A phenylalanine on a helix, with two glutamates close by, marks one side of this site on the S4 domain-containing protein YaaA from the Terrabacteria group. The rest includes a second helix, a loop carrying a glycine and two serines, and an acidic patch flanked by tyrosines. The binder is an antibody Fv. All structures and outcomes here are computed, so every effect on binding is a prediction rather than a measurement.

Target sequence: MKITTPYITLQQLLKLEGIVSSGGIVKAFLLEEKVYVNQERETRRGRKLYPGDHVTYDEYDLWIEAEEQHES

Starting Fv: VH: QVQLQESGPGLVKPSETLSVTCTVSGGSKITRFRGYGWIRQPPGKGLEWIGSIIGLETTYYNPSLKSRVTISVDTSKNQFSLKLSSVTAADTAVYYCARLRHAFLDPGSSPLGFYFEHWGQGTLVTVSS VL: DIQMTQSPSTLSASVGDSVTITCRASQSISSLLAWYQQKPGKAPKLLIYKASTLRSGVPSRFSGSGSGTEFTLTISSLQPDDFATYYCQQAYSYTATFGQGTKLEIK

Folding the sequences together gives this model.
């Protein structure tokens, strides 16, 4: 996923990728499902994800990337 | 990897109820965190969404099929099912089950609609005397 | 309901060509559009979601663009495996609707 902000949270990633149906279930989802950030299990929905971070869950294999912006 | 497989009757008589079951496998379980749906395709024609179930409880149905549709889940068998009542020849189609990917505009908004990310192979159901 | 209209209905092209398929929505759907590929006797496959995001494993010769009411699927450098029927689908409402399909045939 390409981001224009310095980071996104794990909850934001899961919603934007459509992996969860709402933000309200994300805490339960992370406790019940096995989500990994940089090969370590992560259960915190507020985990900050920076460019270069790697998120895996089920068949999803997601890399966080900075989007090149044209600055003046 | 998630696998979906439809099983259905093949042939249904007019006015009866069409019933198709989708079995989820490949190490995946039906959960309250995901959505599941049904799509059909009459022979030689396009795709028509039938309905979806979210969180094991909330259902959305195509208005054109009105109250003829019921979607149910049996988590103990890792299955979800479609029932379509009062069928006619117009209901002859290949029936597909799918697992959904949710659609969001932005992280602060409510979910809007769905994409159909994983599909079964489809099962033909023919409505004929 | 949000109506989705595809054009053209049929498109003939040769291996190595680039082609564009258009999808129009009856109202703005922002970027909430999917493209599917379907081969005869097979289930549809999701190629692109959010108008331009390729699903994992989809070749980079597929690309999507657009927002609002007008969307395109572009396939560059056509391969034999790309001759299929393509459908768009709006995900802006819980009532999903598909375009009528575009059949891409070998010339």
């Amino acid at each position: 996923m390409k981001i224009t902000t310095p980071y996104i949270t794990l909850q934001q990633l899961l919603k934007l990728e459509g992996i969860v149906s709402s933000g309200g279930i994300v805490k339960a989802f992370l406790l019940e499902e096995k989500v990994y950030v940089n090969q370590e299990r992560e259960t915190r929905r507020g985990r900050k994800l920076y460019p270069g971070d790697h998120v895996t869950y089920d068949e999803y294999d997601l890399w966080i990337e900075a989007e090149e912006q044209h600055e003046s | 990897q998630v696998q979906l497989q439809e099983s259905g009757p093949g042939l249904v008589k007019p006015s009866e109820t069409l019933s198709v079951t989708c079995t989820v496998s490949g190490g995946s379980k039906i959960t309250r965190f995901r959505g599941y749906g049904w799509i059909r395709q009459p022979p030689g024609k396009g795709l028509e969404w039938i309905g979806s179930i979210i969180g094991l409880e909330t259902t959305y149905y195509n208005p054109s099929l009105k109250s003829r549709v019921t979607i149910s889940v049996d988590t103990s068998k890792n299955q979800f099912s479609l029932k379509l009542s009062s069928v006619t020849a117009a209901d002859t189609a290949v029936y597909y089950c799918a697992r959904l990917r949710h659609a969001f505009l932005d992280p602060g908004s409510s979910p809007l609609g769905f994409y159909f990310e994983h599909w079964g192979q489809g099962t033909l159901v023919t409505v004929s005397s | 309901d949000i109506q989705m209209t595809q054009s053209p209905s049929t498109l003939s092209a040769s291996v190595g060509d680039s082609v564009t398929i258009t999808c129009r929505a009856s109202q703005s759907i922002s970027s909430l559009l999917a493209w599917y590929q379907q081969k005869p006797g097979k289930a549809p496959k999701l190629l692109i979601y959010k108008a331009s995001t390729l699903r994992s494993g989809v070749p980079s010769r597929f690309s999507g663009s657009g927002s609002g009411t007008e969307f395109t699927l572009t396939i560059s450098s056509l391969q034999p495996d790309d001759f299929a029927t393509y459908y768009c689908q709006q995900a802006y409402s819980y009532t999903a609707t598909f375009g009528q399909g575009t059949k891409l045939e070998i010339k």

Numbering is sequential along each chain, not by an antibody scheme. Heavy- and light-chain residues carry the prefixes H: and L:, and unprefixed residues belong to the target. Each trial modifies the parent, meaning the best design so far.

Trial 1 puts phenylalanine in place of H:His102, a CDR-H3 residue that lies against Gly18, Val20 and Ser21 and makes a backbone-to-backbone hydrogen bond with Gly18. Relative to the parent, the swap makes the predicted interaction stronger, and it is carried forward. The new ring keeps those contacts and also reaches Ile19. A larger, less polar ring probably suits this mostly nonpolar stretch of loop.

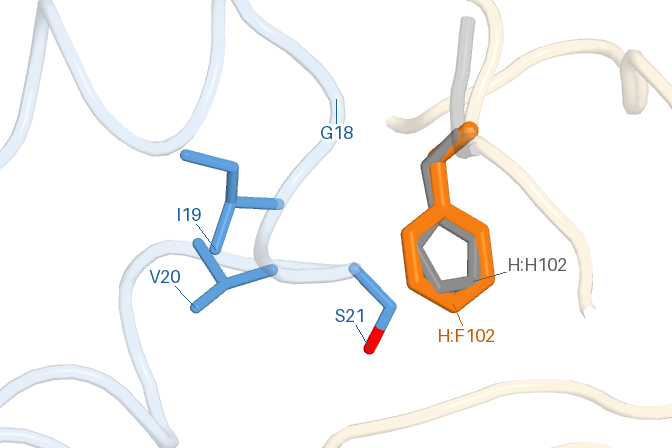
Phenylalanine in place of H:His102 beside Gly18, Ile19, Val20 and Ser21, with the old side chain gray, the new one orange and target residues blue. Here and below, any dashes link polar atoms that lie close in one sampled model; the text follows the consensus of the predictions, so the two can differ.

Trial 2 combines serine in place of H:Arg101, tryptophan in place of H:Phe102 and threonine in place of H:Ser109, all in CDR-H3. The arginine forms a salt bridge with Glu17, hydrogen-bonds to its backbone and rests on Gly18 and Tyr60. The phenylalanine covers Gly18 through Ser21, and the serine's backbone bonds to Lys15. Predicted affinity is greatly diminished versus the parent. No reliable bound arrangement emerges, so neither the lost charge nor the added bulk can be singled out.

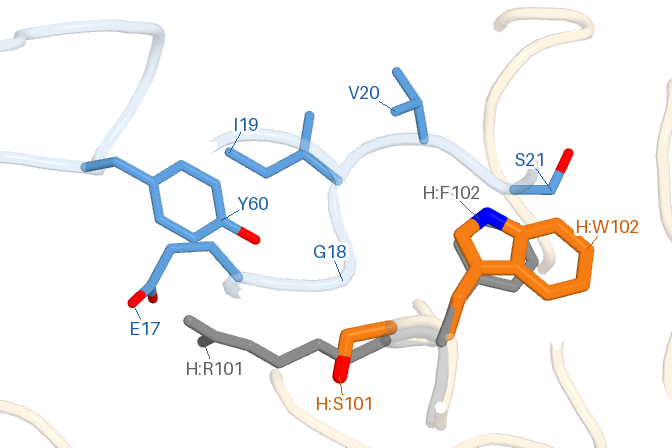
Tryptophan in place of H:Phe102 and serine in place of H:Arg101, shown with Glu17 through Ser21 and Tyr60.

Trial 3 tests serine in place of H:Phe33, the CDR-H1 ring that sits against Ile25, Ala28, Phe29, Glu32 and Glu33. With this swap, modeled binding weakens sharply. The Fv cannot be placed on the target with confidence. Serine is presumably too small and polar to cover this hydrophobic helix face.

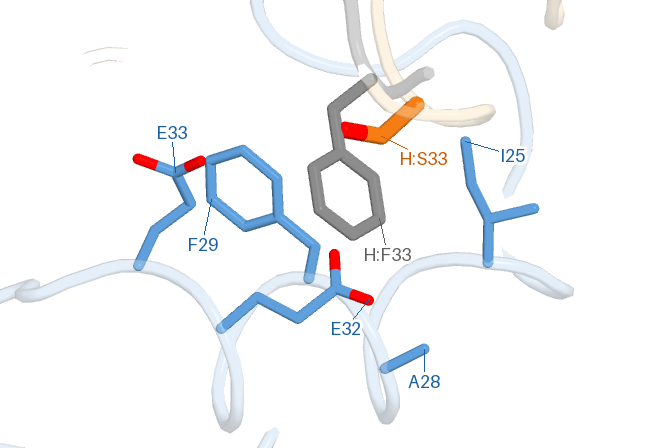
Serine in place of H:Phe33, shown with Ile25, Ala28, Phe29, Glu32 and Glu33.

Trial 4 introduces lysine in place of H:Arg32, tyrosine in place of H:Ile54 and asparagine in place of H:Ser109. In the parent, the CDR-H1 arginine pairs with Glu32, the CDR-H2 isoleucine grazes Ser21, and the serine's backbone bonds to Lys15. This form is predicted to grip the target less tightly. Lysine keeps the salt bridge and tyrosine settles against Ser21, but asparagine only brushes Lys15. The missing hydrogen bond may be the cost, though no swap is isolated.

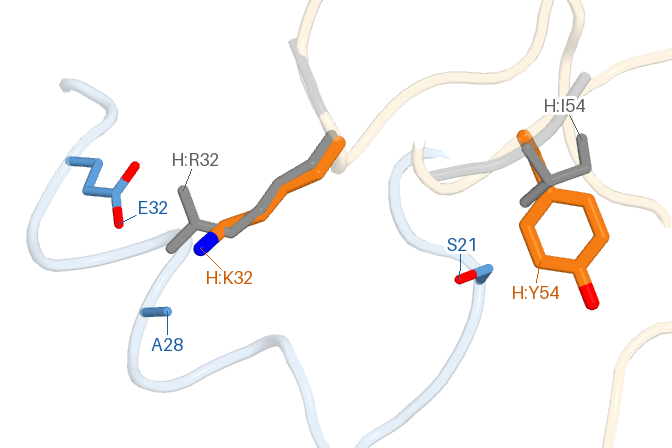
Lysine in place of H:Arg32 and tyrosine in place of H:Ile54, shown with Ser21, Ala28 and Glu32.

Trial 5 makes three CDR-H3 swaps: asparagine in place of H:Arg99, threonine in place of H:Arg101 and tyrosine in place of H:Phe104. H:Arg99 forms salt bridges with Asp58 and Glu59, H:Arg101 engages Glu17, Gly18 and Tyr60, and the phenylalanine lies against Lys15 and Ser21. Together the swaps make the computed interaction stronger, and this design becomes the parent.

Asparagine has no lasting target contact, and threonine touches only Gly18. Tyrosine stays on Lys15 and adds hydrogen bonds to the backbone of Val20 and Ser22. Elsewhere, H:Arg34 gains a salt bridge with Glu33, and H:Glu117 stops packing against Tyr60. The new bonds may outweigh the lost ones, but this trial alone cannot apportion credit.

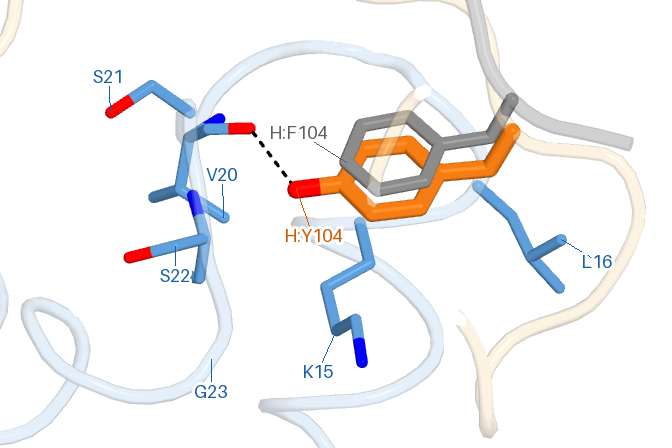
Tyrosine in place of H:Phe104, shown with Lys15, Leu16 and Val20 through Gly23.

Trial 6 tries methionine in place of H:Phe33, the ring on the helix face around Phe29. Predicted affinity falls far below the parent's. Methionine still touches Ile25, Ala28, Phe29 and Glu32, but not Glu33. H:Arg32 loses its salt bridge with Glu32 and H:Arg34 its hydrogen bond to Tyr57, while L:Lys50 and L:Arg55 gain salt bridges with Glu17 and Glu59. Hydrophobicity alone seems insufficient here, perhaps because a rigid ring also steadies the neighboring arginines.

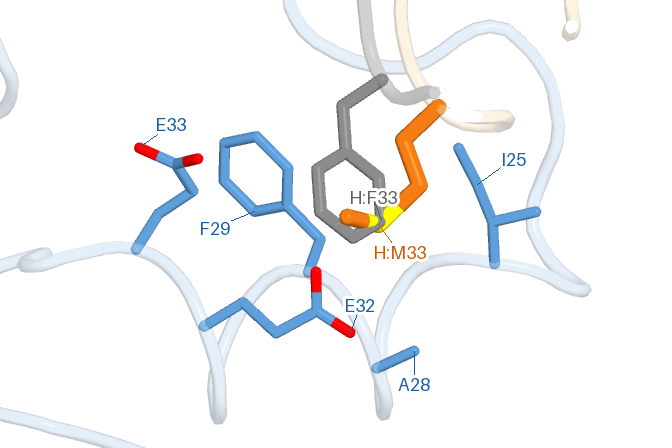
Methionine in place of H:Phe33, shown with Ile25, Ala28, Phe29, Glu32 and Glu33.

Trial 7 puts asparagine in place of H:Pro111, which rests on Ser21 from CDR-H3. With this swap, computed binding weakens greatly. Asparagine makes no consistent target contact. H:Phe102 and H:Tyr104 pick up contacts with Ile19 and Ser21, but H:Thr101 leaves Gly18 and H:Glu117 loses its hydrogen bond to Tyr60. Proline restricts the backbone, so it probably helps shape the long loop.

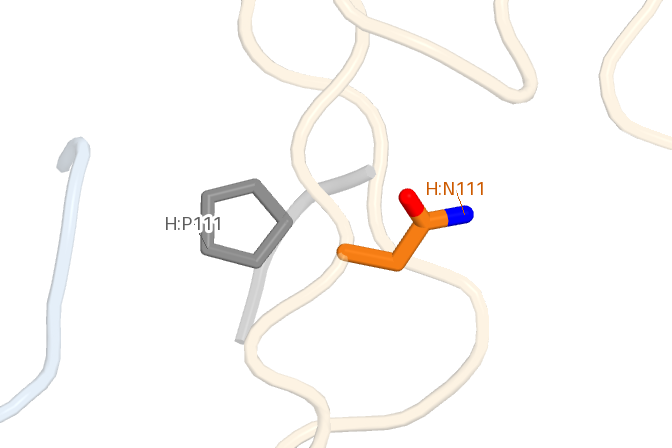
Asparagine in place of H:Pro111, with the old binder laid onto the new pose and no target residue near enough to draw.

Trial 8 tests lysine in place of H:Asp106, a CDR-H3 residue that only skims Leu16. The lysine form is expected to grip the target far less tightly. The new side chain finds no stable partner, and so small a change in contacts does not explain the drop. Reversing the charge might disturb the loop or repel nearby Lys15.

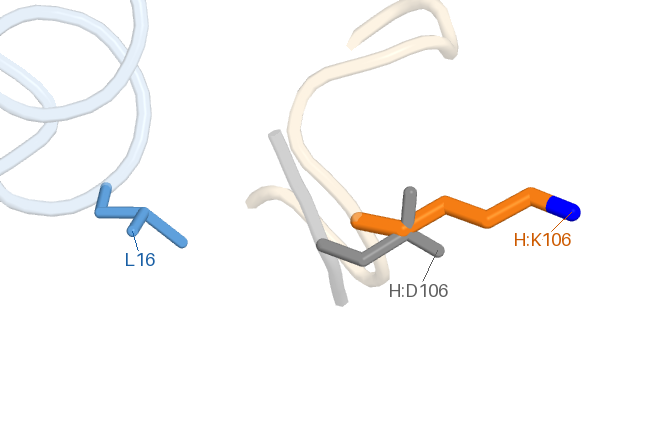
Lysine in place of H:Asp106, shown with Leu16.

Trial 9 returns phenylalanine in place of H:Tyr104, which lies on Lys15 and bonds to the backbone of Val20 and Ser22. Relative to the parent, the swap makes the predicted interaction much weaker. The ring stays on Lys15 and H:Phe102 picks up Ile19, but both hydrogen bonds vanish. Since only the hydroxyl is removed, the result suggests that tyrosine contributes to the gain in trial 5.

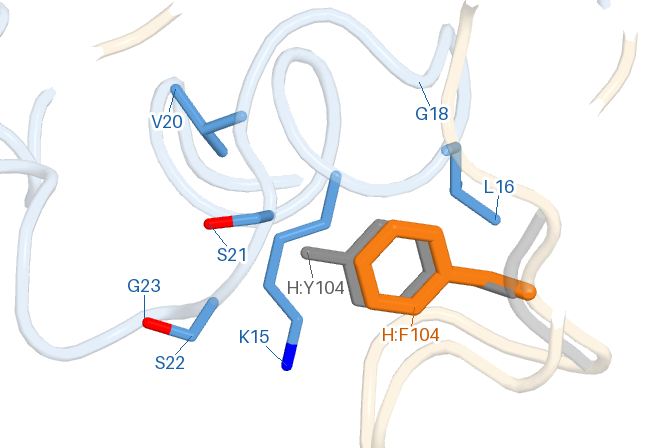
Phenylalanine in place of H:Tyr104, shown with Lys15, Leu16, Gly18 and Val20 through Gly23.

Trial 10 combines asparagine in place of H:Arg32, tyrosine in place of H:Ile54 and valine in place of H:Pro107. The arginine pairs with Glu32 and the isoleucine grazes Ser21. The CDR-H3 proline sits on Gln12 and Leu16, with its backbone bonded to Lys15. Modeled affinity is greatly diminished versus the parent. Valine preserves the proline's contacts and tyrosine lies against Ser21, but asparagine loses the salt bridge and H:Phe33 slips off Glu33. The lost charge and a looser loop are both plausible causes, and they cannot be separated here.

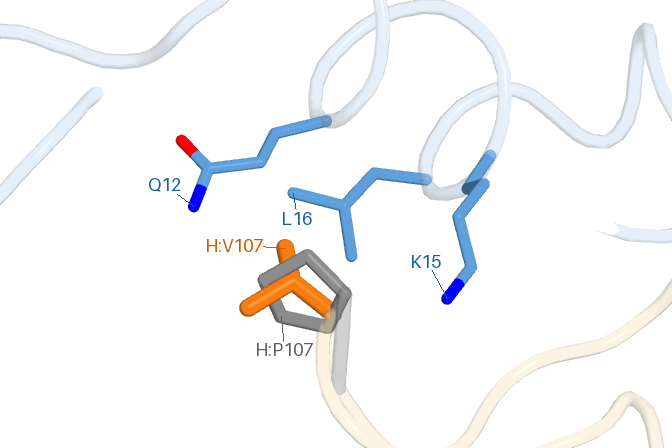
Valine in place of H:Pro107, shown with Gln12, Lys15 and Leu16.

Trial 11 returns arginine in place of H:Thr101, which touches only Gly18. With this swap, predicted binding improves, and the design becomes the parent. Arginine recovers its salt bridge and hydrogen bond with Glu17 and lies against Gly18 and Tyr60. Its length and positive charge appear to suit this acidic edge, which implies that trial 5 gains in spite of the threonine.

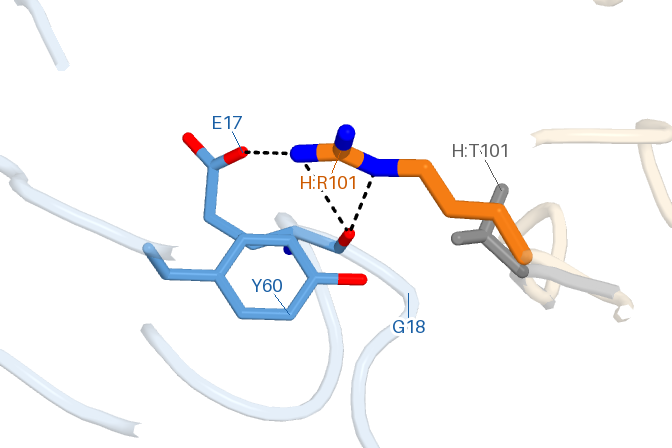
Arginine in place of H:Thr101, shown with Glu17, Gly18 and Tyr60.

Trial 12 introduces alanine in place of H:Phe102, glycine in place of H:Tyr104 and serine in place of H:Gly113. The two rings cover Lys15, Gly18 and Val20 through Ser22 between them, while the CDR-H3 glycine has no regular target contact. This form is predicted to grip the target much less tightly. The model finds no convincing way to seat it. Losing both rings is the likely cause, though the serine's effect is unknown.

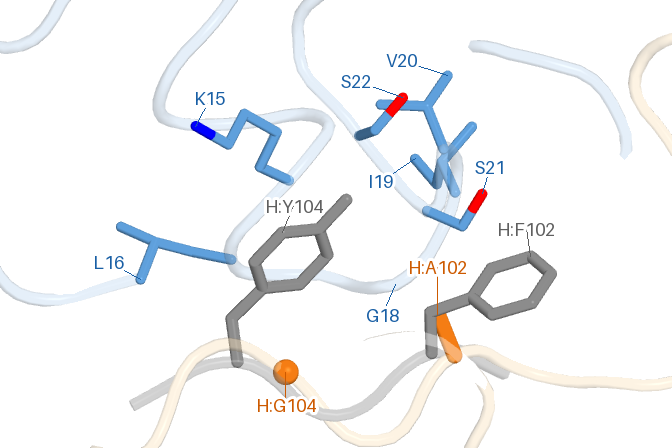
Alanine in place of H:Phe102 and glycine in place of H:Tyr104, shown with Lys15, Leu16 and Gly18 through Ser22.

Trial 13 tries glutamine in place of H:Gly108, which just brushes Lys15 from CDR-H3. The swap makes the computed interaction neither clearly stronger nor weaker, and the parent stays. Glutamine only skims Gln12 and Lys15, suggesting a peripheral position with spare room.

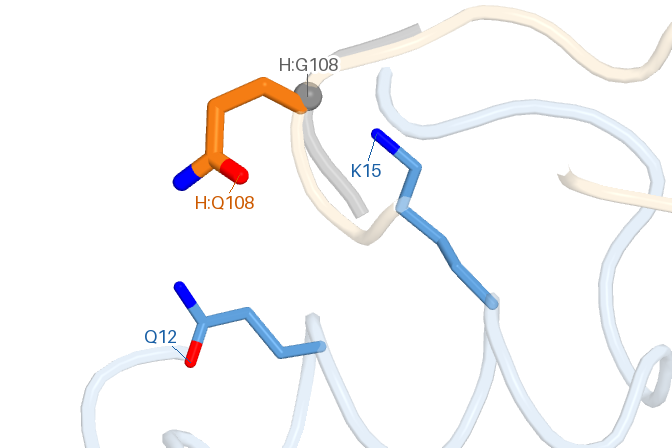
Glutamine in place of H:Gly108, shown with Gln12 and Lys15.

Trial 14 puts leucine in place of H:Glu117, a CDR-H3 residue that hydrogen-bonds to Tyr60 while sitting near the like charge of Glu59. Predicted affinity drops far below the parent's. Leucine hardly reaches either residue, and H:Arg101 abandons its bonds with Glu17 for Glu59 and Tyr60. The glutamate's hydrogen bond, and perhaps its influence on where that arginine points, seem to outweigh any repulsion.

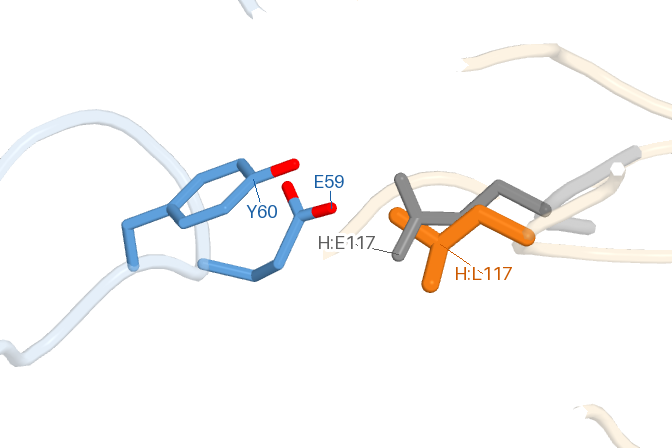
Leucine in place of H:Glu117, shown with Glu59 and Tyr60.

Trial 15 tests threonine in place of H:Tyr104, the ring that reaches from Lys15 to the backbone of Val20 and Ser22. With this swap, modeled binding weakens sharply. Threonine touches Lys15 and bonds to its backbone, but loses Val20 and Ser22. A hydroxyl apparently needs the long aromatic side chain to carry it to the loop.

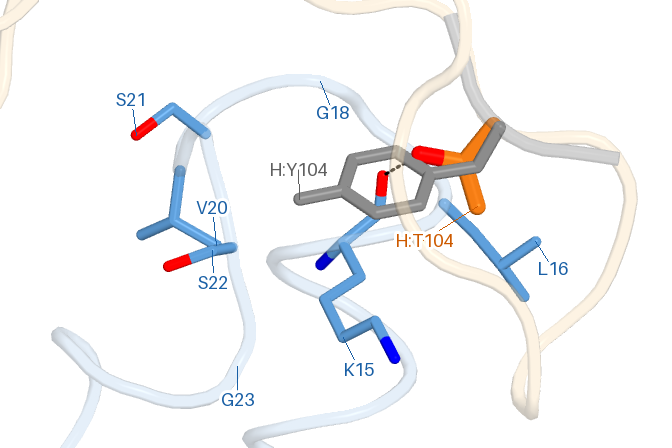
Threonine in place of H:Tyr104, shown with Lys15, Leu16, Gly18 and Val20 through Gly23.

Trial 16 puts serine in place of H:Phe102, which in this parent covers Gly18, Val20 and Ser21 and bonds backbone to backbone with Gly18. The serine form is expected to grip the target far less tightly. It keeps the Gly18 contacts, including the hydrogen bond, but no longer reaches Val20 or Ser21. The ring's coverage of the loop therefore seems to matter beyond the backbone bond.

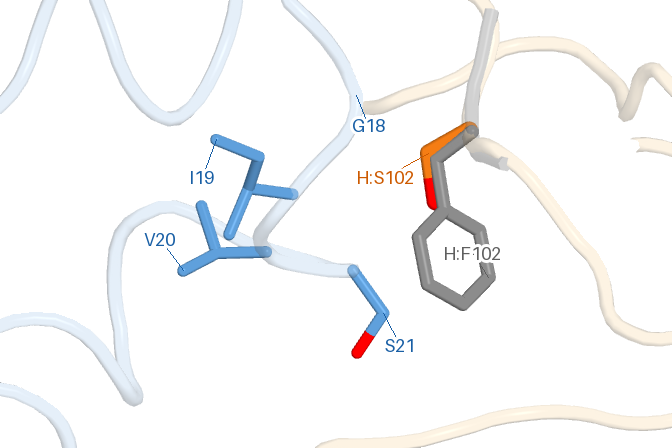
Serine in place of H:Phe102, shown with Gly18, Ile19, Val20 and Ser21.

The best design overall comes from trial 11. It has a confidently modeled interface and is predicted to bind far better than the start. It carries asparagine in place of H:Arg99, phenylalanine in place of H:His102 and tyrosine in place of H:Phe104. The asparagine is never tested alone, so its contribution is unknown.

Final Fv: VH: QVQLQESGPGLVKPSETLSVTCTVSGGSKITRFRGYGWIRQPPGKGLEWIGSIIGLETTYYNPSLKSRVTISVDTSKNQFSLKLSSVTAADTAVYYCANLRFAYLDPGSSPLGFYFEHWGQGTLVTVSS VL: DIQMTQSPSTLSASVGDSVTITCRASQSISSLLAWYQQKPGKAPKLLIYKASTLRSGVPSRFSGSGSGTEFTLTISSLQPDDFATYYCQQAYSYTATFGQGTKLEIK

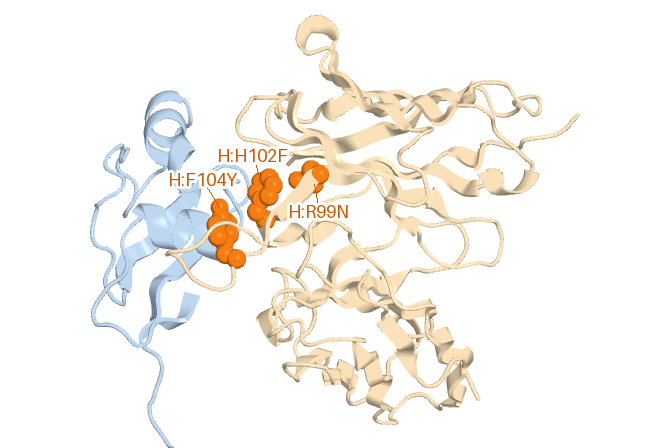
The whole final complex, with the target pale blue, the binder pale orange and side chains that differ from the start as orange spheres.

Against this target, the predictions favor three aromatic anchors: H:Phe33 on the helix face around Phe29, H:Phe102 over Gly18, Val20 and Ser21, and H:Tyr104 reaching from Lys15 to the backbone of Val20 and Ser22. Around them, they favor H:Arg101 at Glu17 and H:Glu117 at Tyr60, with H:Pro111 and H:Asp106 retained, possibly for loop shape. H:Arg32 at Glu32 and the backbone bonds from H:Pro107 and H:Ser109 to Lys15 look worth keeping, although those positions change only alongside others.

The predictions argue against shrinking an anchor, trading the H:Phe33 ring for a flexible chain, removing the H:Tyr104 hydroxyl, reversing the charge of H:Asp106 or making H:Glu117 hydrophobic. More salt bridges do not guarantee better predicted binding, since the best design does without those of H:Arg99.